The target is bis(5'-nucleosyl)-tetraphosphatase [asymmetrical] from Chloroflexota.

Target sequence: MKKILKKACGAVIFRRENNQILYLTVLYKSGLDYWGLVKGHVESGETEHETAKREIAEEVGLTNLTFYDGFRIEGKYNPTPNIKKLVVFFLAEAHTAKITLQLSEQVDYRWLPFEDMMKQLKYKQNRKFVRKADAFLKE

Starting minibinder sequence: QLFLDDEEARRLLKGAQEENLKGNEDALEVYAMAIEAQADEVYGRDFDVEYEAEETKDGLVLIIRLKSKDGKVEIEVFVYESGKIEAIEKIKDN

The predicted pose of the binder on its target:
């Protein structure tokens, strides 16, 4: 039985405002309403960083980003015996609050402080990624 | 039985099979995360989810397996094309 590998890359995106860290979450069009993190599938010939930068630019219009080289986390899933899923997140600082959504895929966005992110993100894996980012930023 | 008594669990399971039948893998993944979260809530435990689809003479069956990380609860759910849902639940007391 041959497994299919699916890979997506993105970032925990934050910005600073008045000594406060605000994280970006987006509402994806799916079978369910789903607040999540910006990510997308790797395209042929792309590195993980190239994928993350492209997806962030396409989905939320952010191009002026500072990536934090010491931060890379991954989630690995075996959702079926035939499918292996790898999701990679970097940590990126945005230098503007301006978001331009790719409305074919996202329908809303929010900039939220950490505690509100924990309430907004329904799924525990996404909460884990943001917790690790927040801990990293506050070391 | 306990998981299938939960109305939200049943709704999520039916929705997952609907997306599975459409071949919408990304939507099915979101449903799997939602089903995992619902099992966490119903049992007050931390679950892992797996799923697969099996072709049968009577159509495509979605199989969802939930295992608590503490090893005390295991649930295997079968969702048929008709919308029928069956589950096997194993709960350990210790």
């Amino acid at each position: 039985m041959k497994k299919i590998l699916k890979k997506a890359c993105g970032a925990v995106i934050f910005r600073r405002e008045n000594n406060q860290i605000l994280y970006l979450t987006v509402l994806y069009k799916s079978g369910l309403d789903y607040w999540g993190l910006v990510k997308g599938h790797v395209e042929s010939g792309e590195t993980e960083h190239e994928t993350a930068k492209r997806e962030i630019a396409e989905e939320v219009g952010l191009t002026n980003l500072t990536f934090y080289d010491g931060f890379r986390i991954e989630g690995k899933y075996n959702p079926t015996p035939n499918i292996k899923k790898l999701v990679v997140f970097f940590l990126a600082e945005a230098h503007t609050a301006k978001i331009t959504l790719q409305l074919s895929e996202q329908v809303d966005y929010r900039w939220l402080p950490f505690e509100d992110m924990m309430k907004q993100l329904k799924y525990k894996q996404n909460r884990k990624f943001v917790r690790k980012a927040d801990a990293f930023l506050k070391e | 039985q306990l998981f299938l008594d939960d109305e939200e669990a049943r709704r999520l399971l039916k929705g997952a099979q609907e997306e599975n039948l459409k071949g919408n893998e990304d939507a099915l993944e979101v449903y799997a995360m939602a089903i995992e979260a619902q099992a966490d809530e119903v049992y007050g435990r931390d679950f892992d989810v797996e799923y697969e689809a099996e072709e049968t003479k009577d159509g495509l069956v979605l199989i969802i397996r939930l295992k608590s990380k503490d090893g005390k609860v295991e649930i295997e759910v079968f969702v048929y094309e008709s919308g029928k849902i069956e589950a096997i639940e194993k709960i350990k007391d210790n």

Every structure and every change in binding described here is a computed prediction, not a measurement.

## Trial 1: E36→L/A37→E

The E36→L/A37→E change is predicted to hurt binding, so the starting design remains the template, the best design so far. In the binder's second helix, E36 packs against target K124 and forms a salt bridge with it, whereas leucine holds no lasting contact. The new E37 reaches target Y123 and K124, hydrogen-bonds to the K124 backbone and pairs with target R127. These gains apparently fail to offset the losses, which include the hydrogen bond from the backbone of binder F47 to target K124.

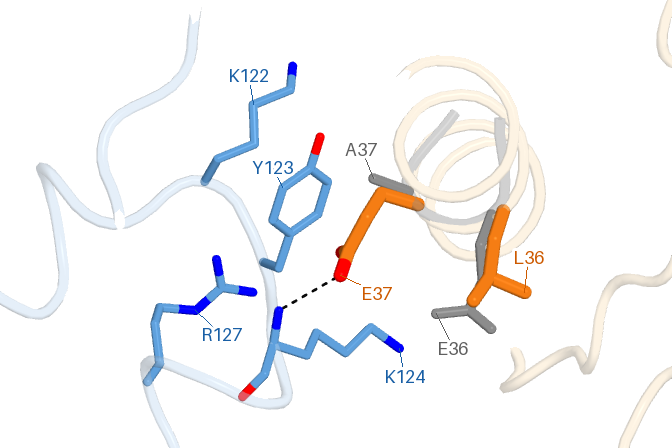
E36→L/A37→E, with old side chains in gray, new ones in orange, and target K122, Y123, K124 and R127 in blue. These views use one predicted model apiece and draw its polar contacts as dashes; a bond that most other predictions lack is treated as absent in the text.

## Trial 2: A34→L

For A34→L, the predicted effect on binding is strongly unfavorable. Binder A34, in the second helix, rests against target Y123, and with leucine there the binder has no reliable placement. The larger side chain may not fit the interface as this template arranges it.

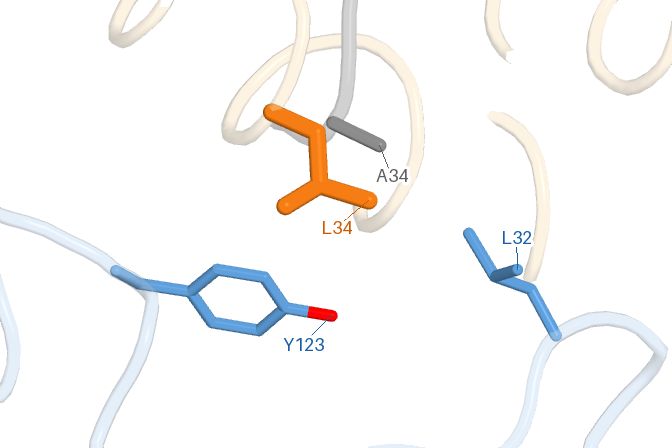
A34→L beside target L32 and Y123.

## Trial 3: E36→M

Applied to the template, E36→M strongly disfavors predicted binding. Methionine could still lie along target K124, but it cannot replace the salt bridge, and no dependable complex emerges. This single swap suggests that the negative charge at binder position 36 matters. The milder loss in trial 1 may reflect partial compensation by the glutamate added next door.

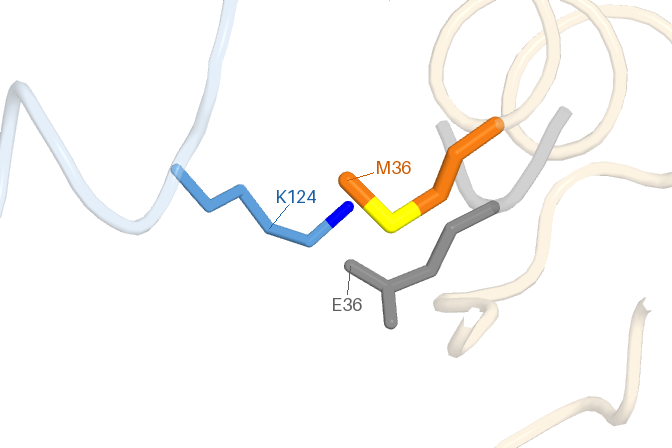
E36→M beside target K124.

## Trial 4: E29→R/D40→I

Under E29→R/D40→I, modelled binding to the target is far worse. Both swaps remove acids from the binder's second helix: E29 pairs with target K85, and D40 with target K124. Arginine brings a positive charge toward one lysine and isoleucine offers the other no charge, so either could explain why the binder's position becomes uncertain.

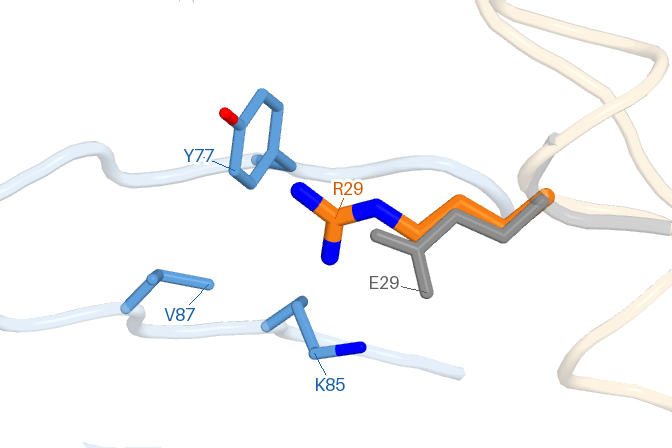
E29→R, laid onto the template's pose, with target Y77, K85 and V87.

## Trial 5: L12→I/A34→R

With L12→I/A34→R, the prediction is for much weaker binding than the template's. L12 in the binder's first helix normally leans on target L32, and binder A34 on target Y123, but the variant cannot be placed with confidence. A long arginine might crowd position 34, as suspected for leucine, though its effect is inseparable from that of the altered branching at position 12.

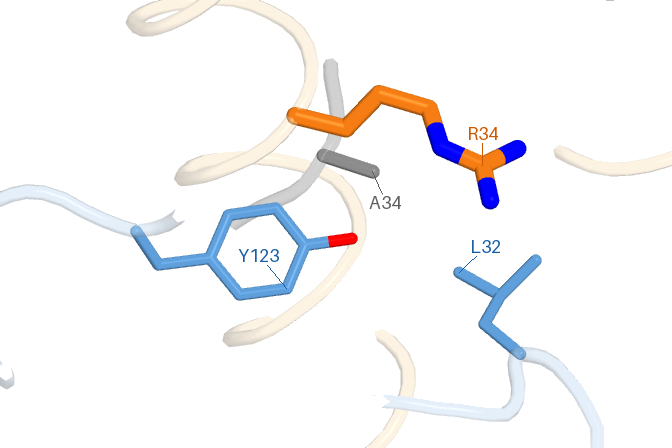
A34→R near target L32 and Y123.

## Trial 6: A27→K/D48→E

The A27→K/D48→E change is predicted to be about neutral for binding and is not carried forward. Neither binder position, 27 in the second helix or 48 in the first strand, keeps a stable contact with the target before or after, which may explain the tolerance. Binder L12 stops packing against target L32 at little apparent cost.

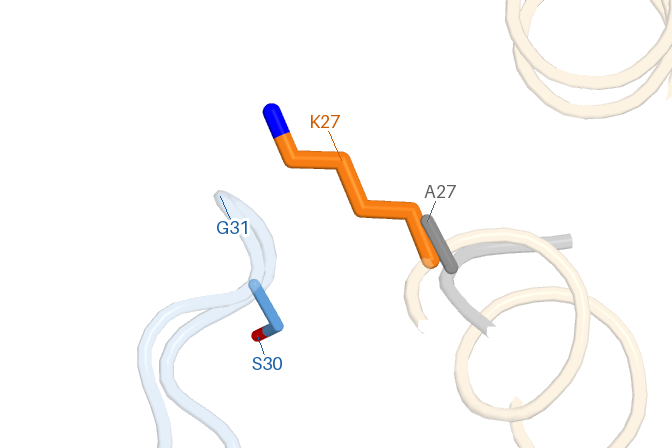
A27→K near target S30 and G31.

## Trial 7: A34→L/Y51→I

For A34→L/Y51→I, the computed effect on binding is favorable, and this variant becomes the template. The binder shifts on the target, and its L34 meets target L32, where alanine met target Y123. In the first strand, binder Y51 lies against target P79 and shares a backbone hydrogen bond with it. I51 instead spreads across target P79, T80 and P81, while its backbone bonds to target K3.

Binder L28 gains packing with target T80, and binder E29 with target P79 and K85. Three links go: binder L12 to target L32, and the salt bridges from binder E25 and D46 to target K6 and K124, respectively. Since A34→L alone fares badly, the swap at 51 plausibly permits a pose that accommodates leucine. Whether I51 would help by itself is untested.

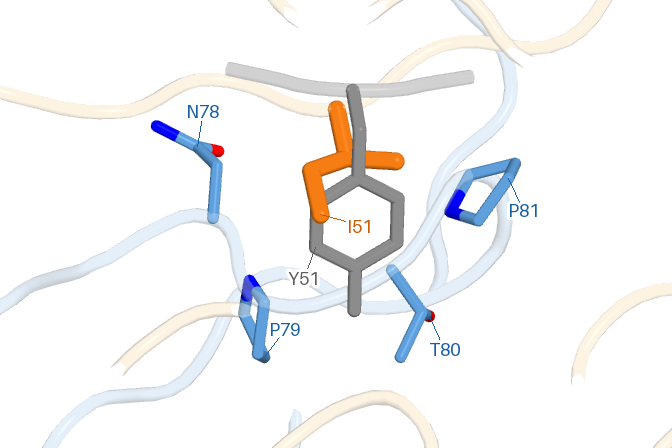
Y51→I alongside target N78, P79, T80 and P81.

## Trial 8: A27→L/L28→H

Applied to the new template, A27→L/L28→H heavily disfavors modelled binding. Binder A27 has no persistent contact, while its helix neighbor L28 sits against target T80 and P81. The variant finds no convincing bound arrangement. Putting a polar ring in place of that leucine is the likelier cause, but this pair cannot establish it.

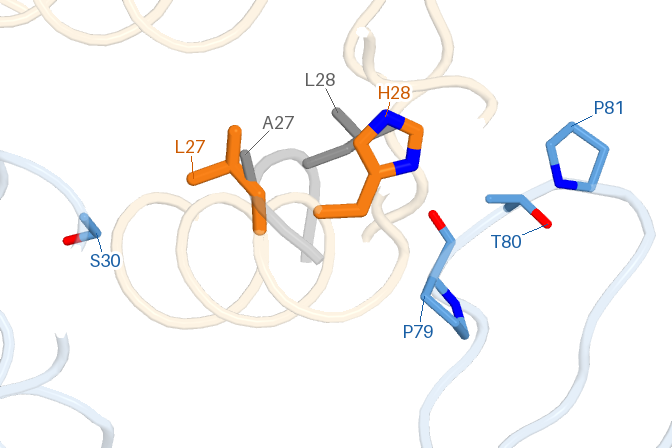
A27→L/L28→H with target S30, P79, T80 and P81.

## Trial 9: Y31→F/E36→V

Under Y31→F/E36→V, binding is expected to be far worse. Binder Y31, which packs against target L32 from the second helix, loses only its hydroxyl, while binder E36 loses the charge that pairs with target K124. The complex becomes poorly defined. Trial 3 points to the missing acid, although phenylalanine may contribute.

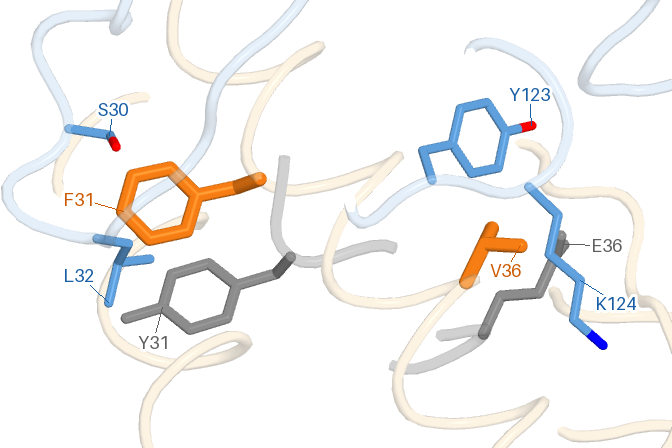
Y31→F/E36→V with target S30, L32, Y123 and K124.

## Trial 10: L28→H

With L28→H alone, predicted binding is greatly weakened relative to the template. The leucine that covers target T80 and P81 is gone, and the binder again lacks a trustworthy pose, so trial 8's loss does not require A27→L. On this template, a flat, polar histidine seems unable to stand in for leucine's nonpolar packing.

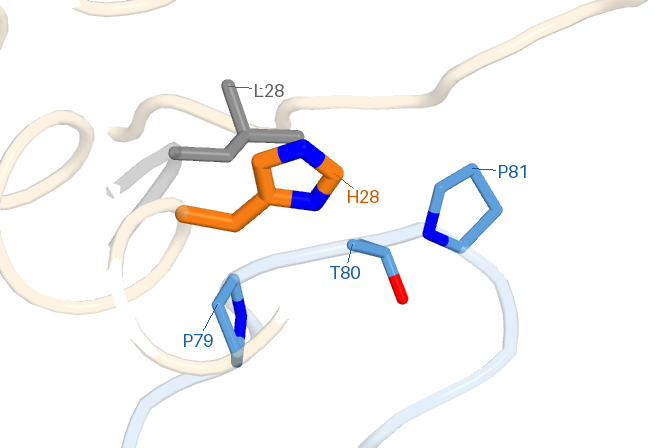
L28→H beside target P79, T80 and P81.

## Trial 11: N20→V/D40→I

The N20→V/D40→I change is predicted to hurt binding severely. N20, in the binder's first helix, only grazes target P81, whereas binder D40 both packs and forms a salt bridge with target K124. As in trial 4, a variant containing D40→I cannot be placed reliably. That implicates the aspartate, although neither trial isolates it.

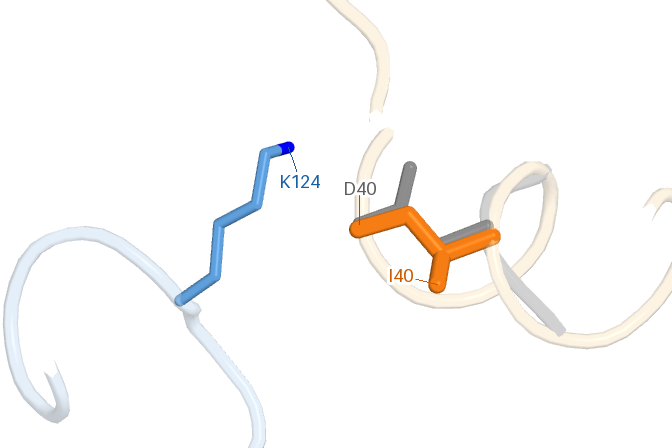
D40→I, laid onto the template's pose, beside target K124.

## Trial 12: K84→E

For K84→E, the modelled effect on binding is highly unfavorable. Binder K84 lies in the fourth strand and has no regular contact with the target, yet reversing its charge leaves the pose unresolved. The contacts do not explain this result.

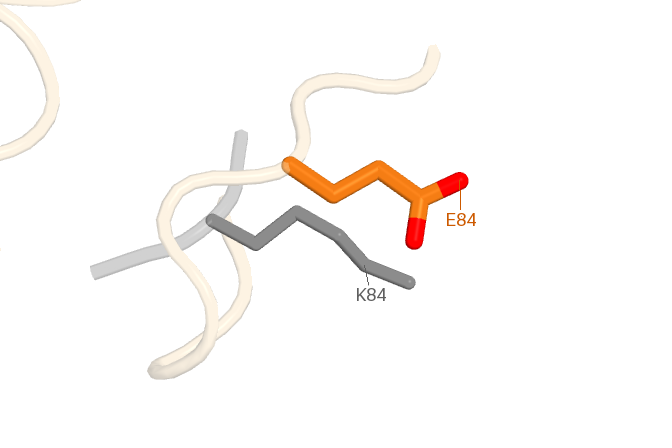
K84→E, laid onto the template's pose, with no target residue close enough to draw.

## Trial 13: A32→M

Applied to the template, A32→M favors predicted binding and is carried forward. In the second helix, binder A32 packs against target P79, which the longer methionine only brushes, so the benefit is probably indirect. Binder E25 recovers its salt bridge with target K6, binder L34 adds packing with target Y34, and binder I51 trades target P79 for N78. In exchange, binder E29 stops packing against target K85, and binder E52 loses a salt bridge with target K3.

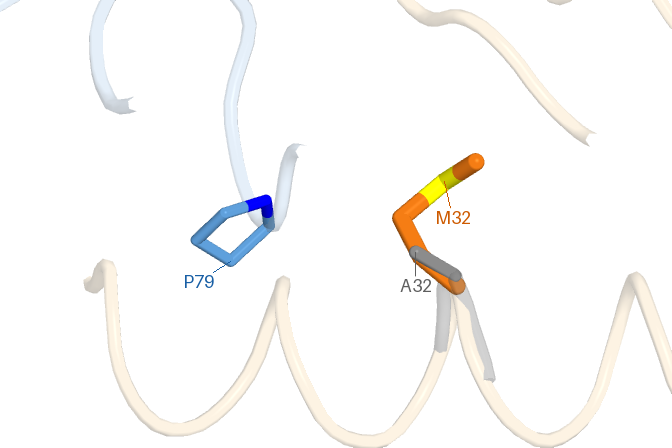
A32→M beside target P79.

## Trial 14: L28→H

Under L28→H, now made alongside binder M32, predicted binding is essentially unaffected, and the template keeps leucine. Histidine preserves the packing against target T80 and adds a hydrogen bond to the backbone of target P79. Binder N20 settles against target P81, while binder E25 gains packing with target K6 and a salt bridge with target K85.

The same swap is very costly in trial 10, and the two templates differ only at position 32. The adjustments that accompany methionine may let histidine sit productively.

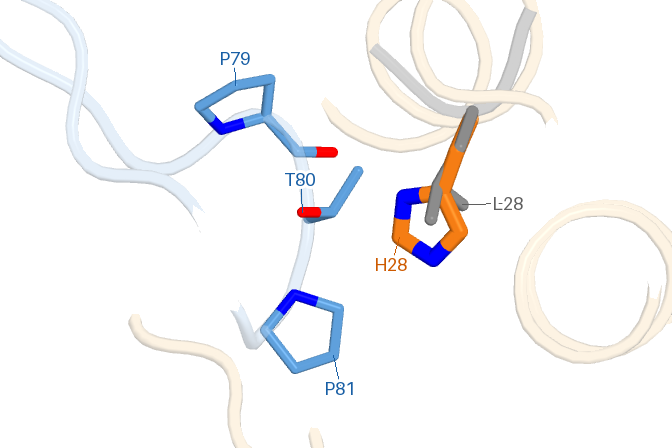
L28→H with target P79, T80 and P81.

## Trial 15: L12→I/E25→A

With L12→I/E25→A, computed binding falls far below the template's. Binder position 12 gives up only a glancing contact with target L32. Binder E25, in the second helix, has more to lose: alanine cannot pair with target K6 and scarcely reaches target T80 and I83, against which glutamate packs. Binder L34 also loses its packing with target Y34 and K122. Shortening E25 is the more plausible cause, though it is not tested alone.

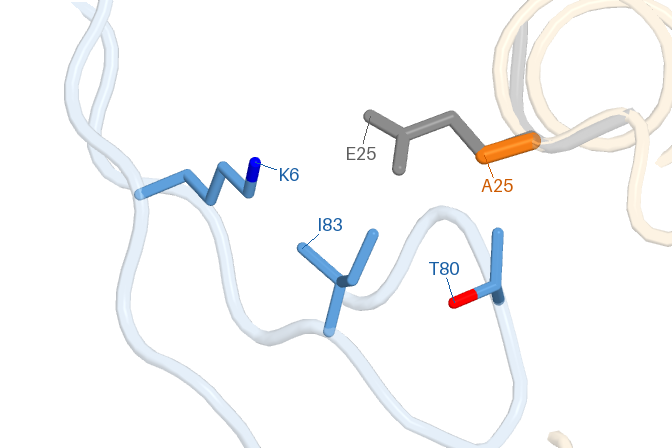
E25→A with target K6, T80 and I83.

## Trial 16: Y31→H/K69→R

The Y31→H/K69→R change is predicted to help binding, and both swaps enter the template. Binder H31 maintains tyrosine's contact with target L32 using a smaller ring, and binder E36 gains packing with target Y123. In a binder loop, K69 hardly reaches target K124, while R69 places a positive charge close to that lysine, which would ordinarily repel. The added packing may contribute, but neither swap can be credited separately.

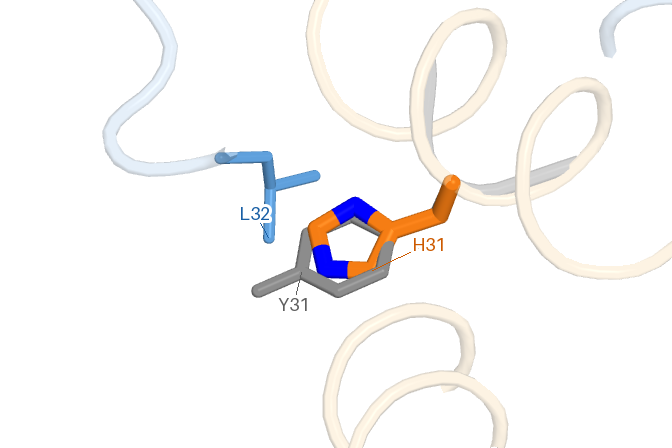
Y31→H beside target L32.

## Trial 17: L34→F

For L34→F, the expected effect on binding is strongly unfavorable. Phenylalanine touches the same target residues as leucine, namely L32, Y34 and K122, so the contacts alone do not explain the loss. A broad, rigid ring may fit among them less well than a branched aliphatic side chain.

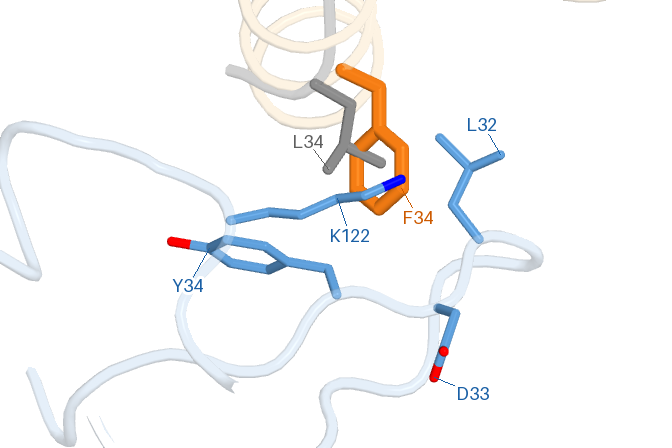
Binder L34→F among target L32, D33, Y34 and K122.

## Trial 18: H31→F/E36→D

Applied to the template, H31→F/E36→D sharply disfavors predicted binding. Binder H31 rests on target L32, and binder E36 engages target Y123 and K124, but the variant has no well-defined placement. Aspartate keeps the charge while being one carbon shorter, so reach may matter at position 36. Phenylalanine at 31 could also be responsible, as it appears in trial 9 too.

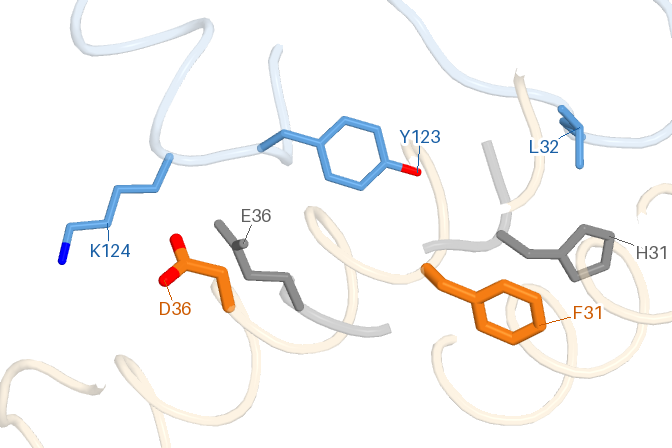
H31→F/E36→D with target L32, Y123 and K124.

## What this target wants from a binder

The best design overall comes from trial 16. It carries Y31→H/A32→M/A34→L/Y51→I/K69→R and is predicted to bind far better than the start, with a confidently modelled interface.

Final sequence: QLFLDDEEARRLLKGAQEENLKGNEDALEVHMMLIEAQADEVYGRDFDVEIEAEETKDGLVLIIRLKSRDGKVEIEVFVYESGKIEAIEKIKDN

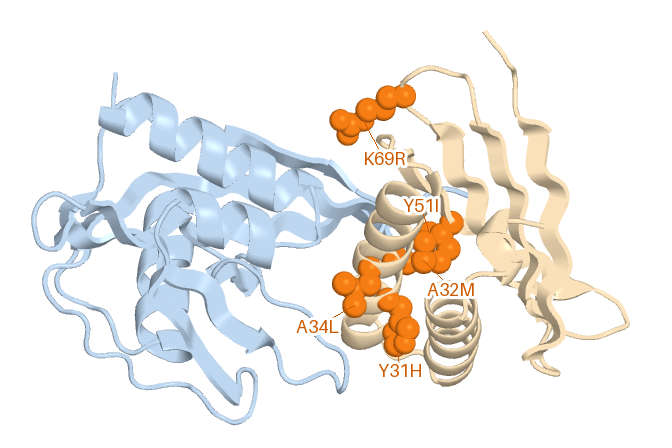
The whole final complex, with the target in pale blue, the binder in pale orange and the side chains that differ from the start as orange spheres.

The predictions favor a second helix that presents acids to the target's lysines. Binder E25 pairs with target K6, binder E29 with target K39 and K85, and binder E36 and D40 with target K124. Every variant that replaces one of these has worse predicted binding. The evidence is most direct for E36, the only one swapped alone.

Between these charges, the models favor mostly nonpolar packing. Binder V30, H31 and L34 gather around target L32, binder M33 meets target Y34, Y77 and Y123, and binder L28 lies against target T80. At binder position 34, leucine is favored in company with I51, and methionine is preferred to alanine at 32 despite little direct contact. H31 and R69 are supported only as a pair.

The binder's first strand completes the interface. Its F47 backbone bonds to target K124 and its E50 to target N78, while its branched, nonpolar I51 covers target N78, T80 and P81.

The predictions argue against removing the helix's interface acids, putting phenylalanine at binder position 34, or reversing the charge of binder K84 despite its lack of steady contact. They also favor rechecking swaps whenever the template changes, since both A34→L and L28→H fare very differently once a single other residue is replaced.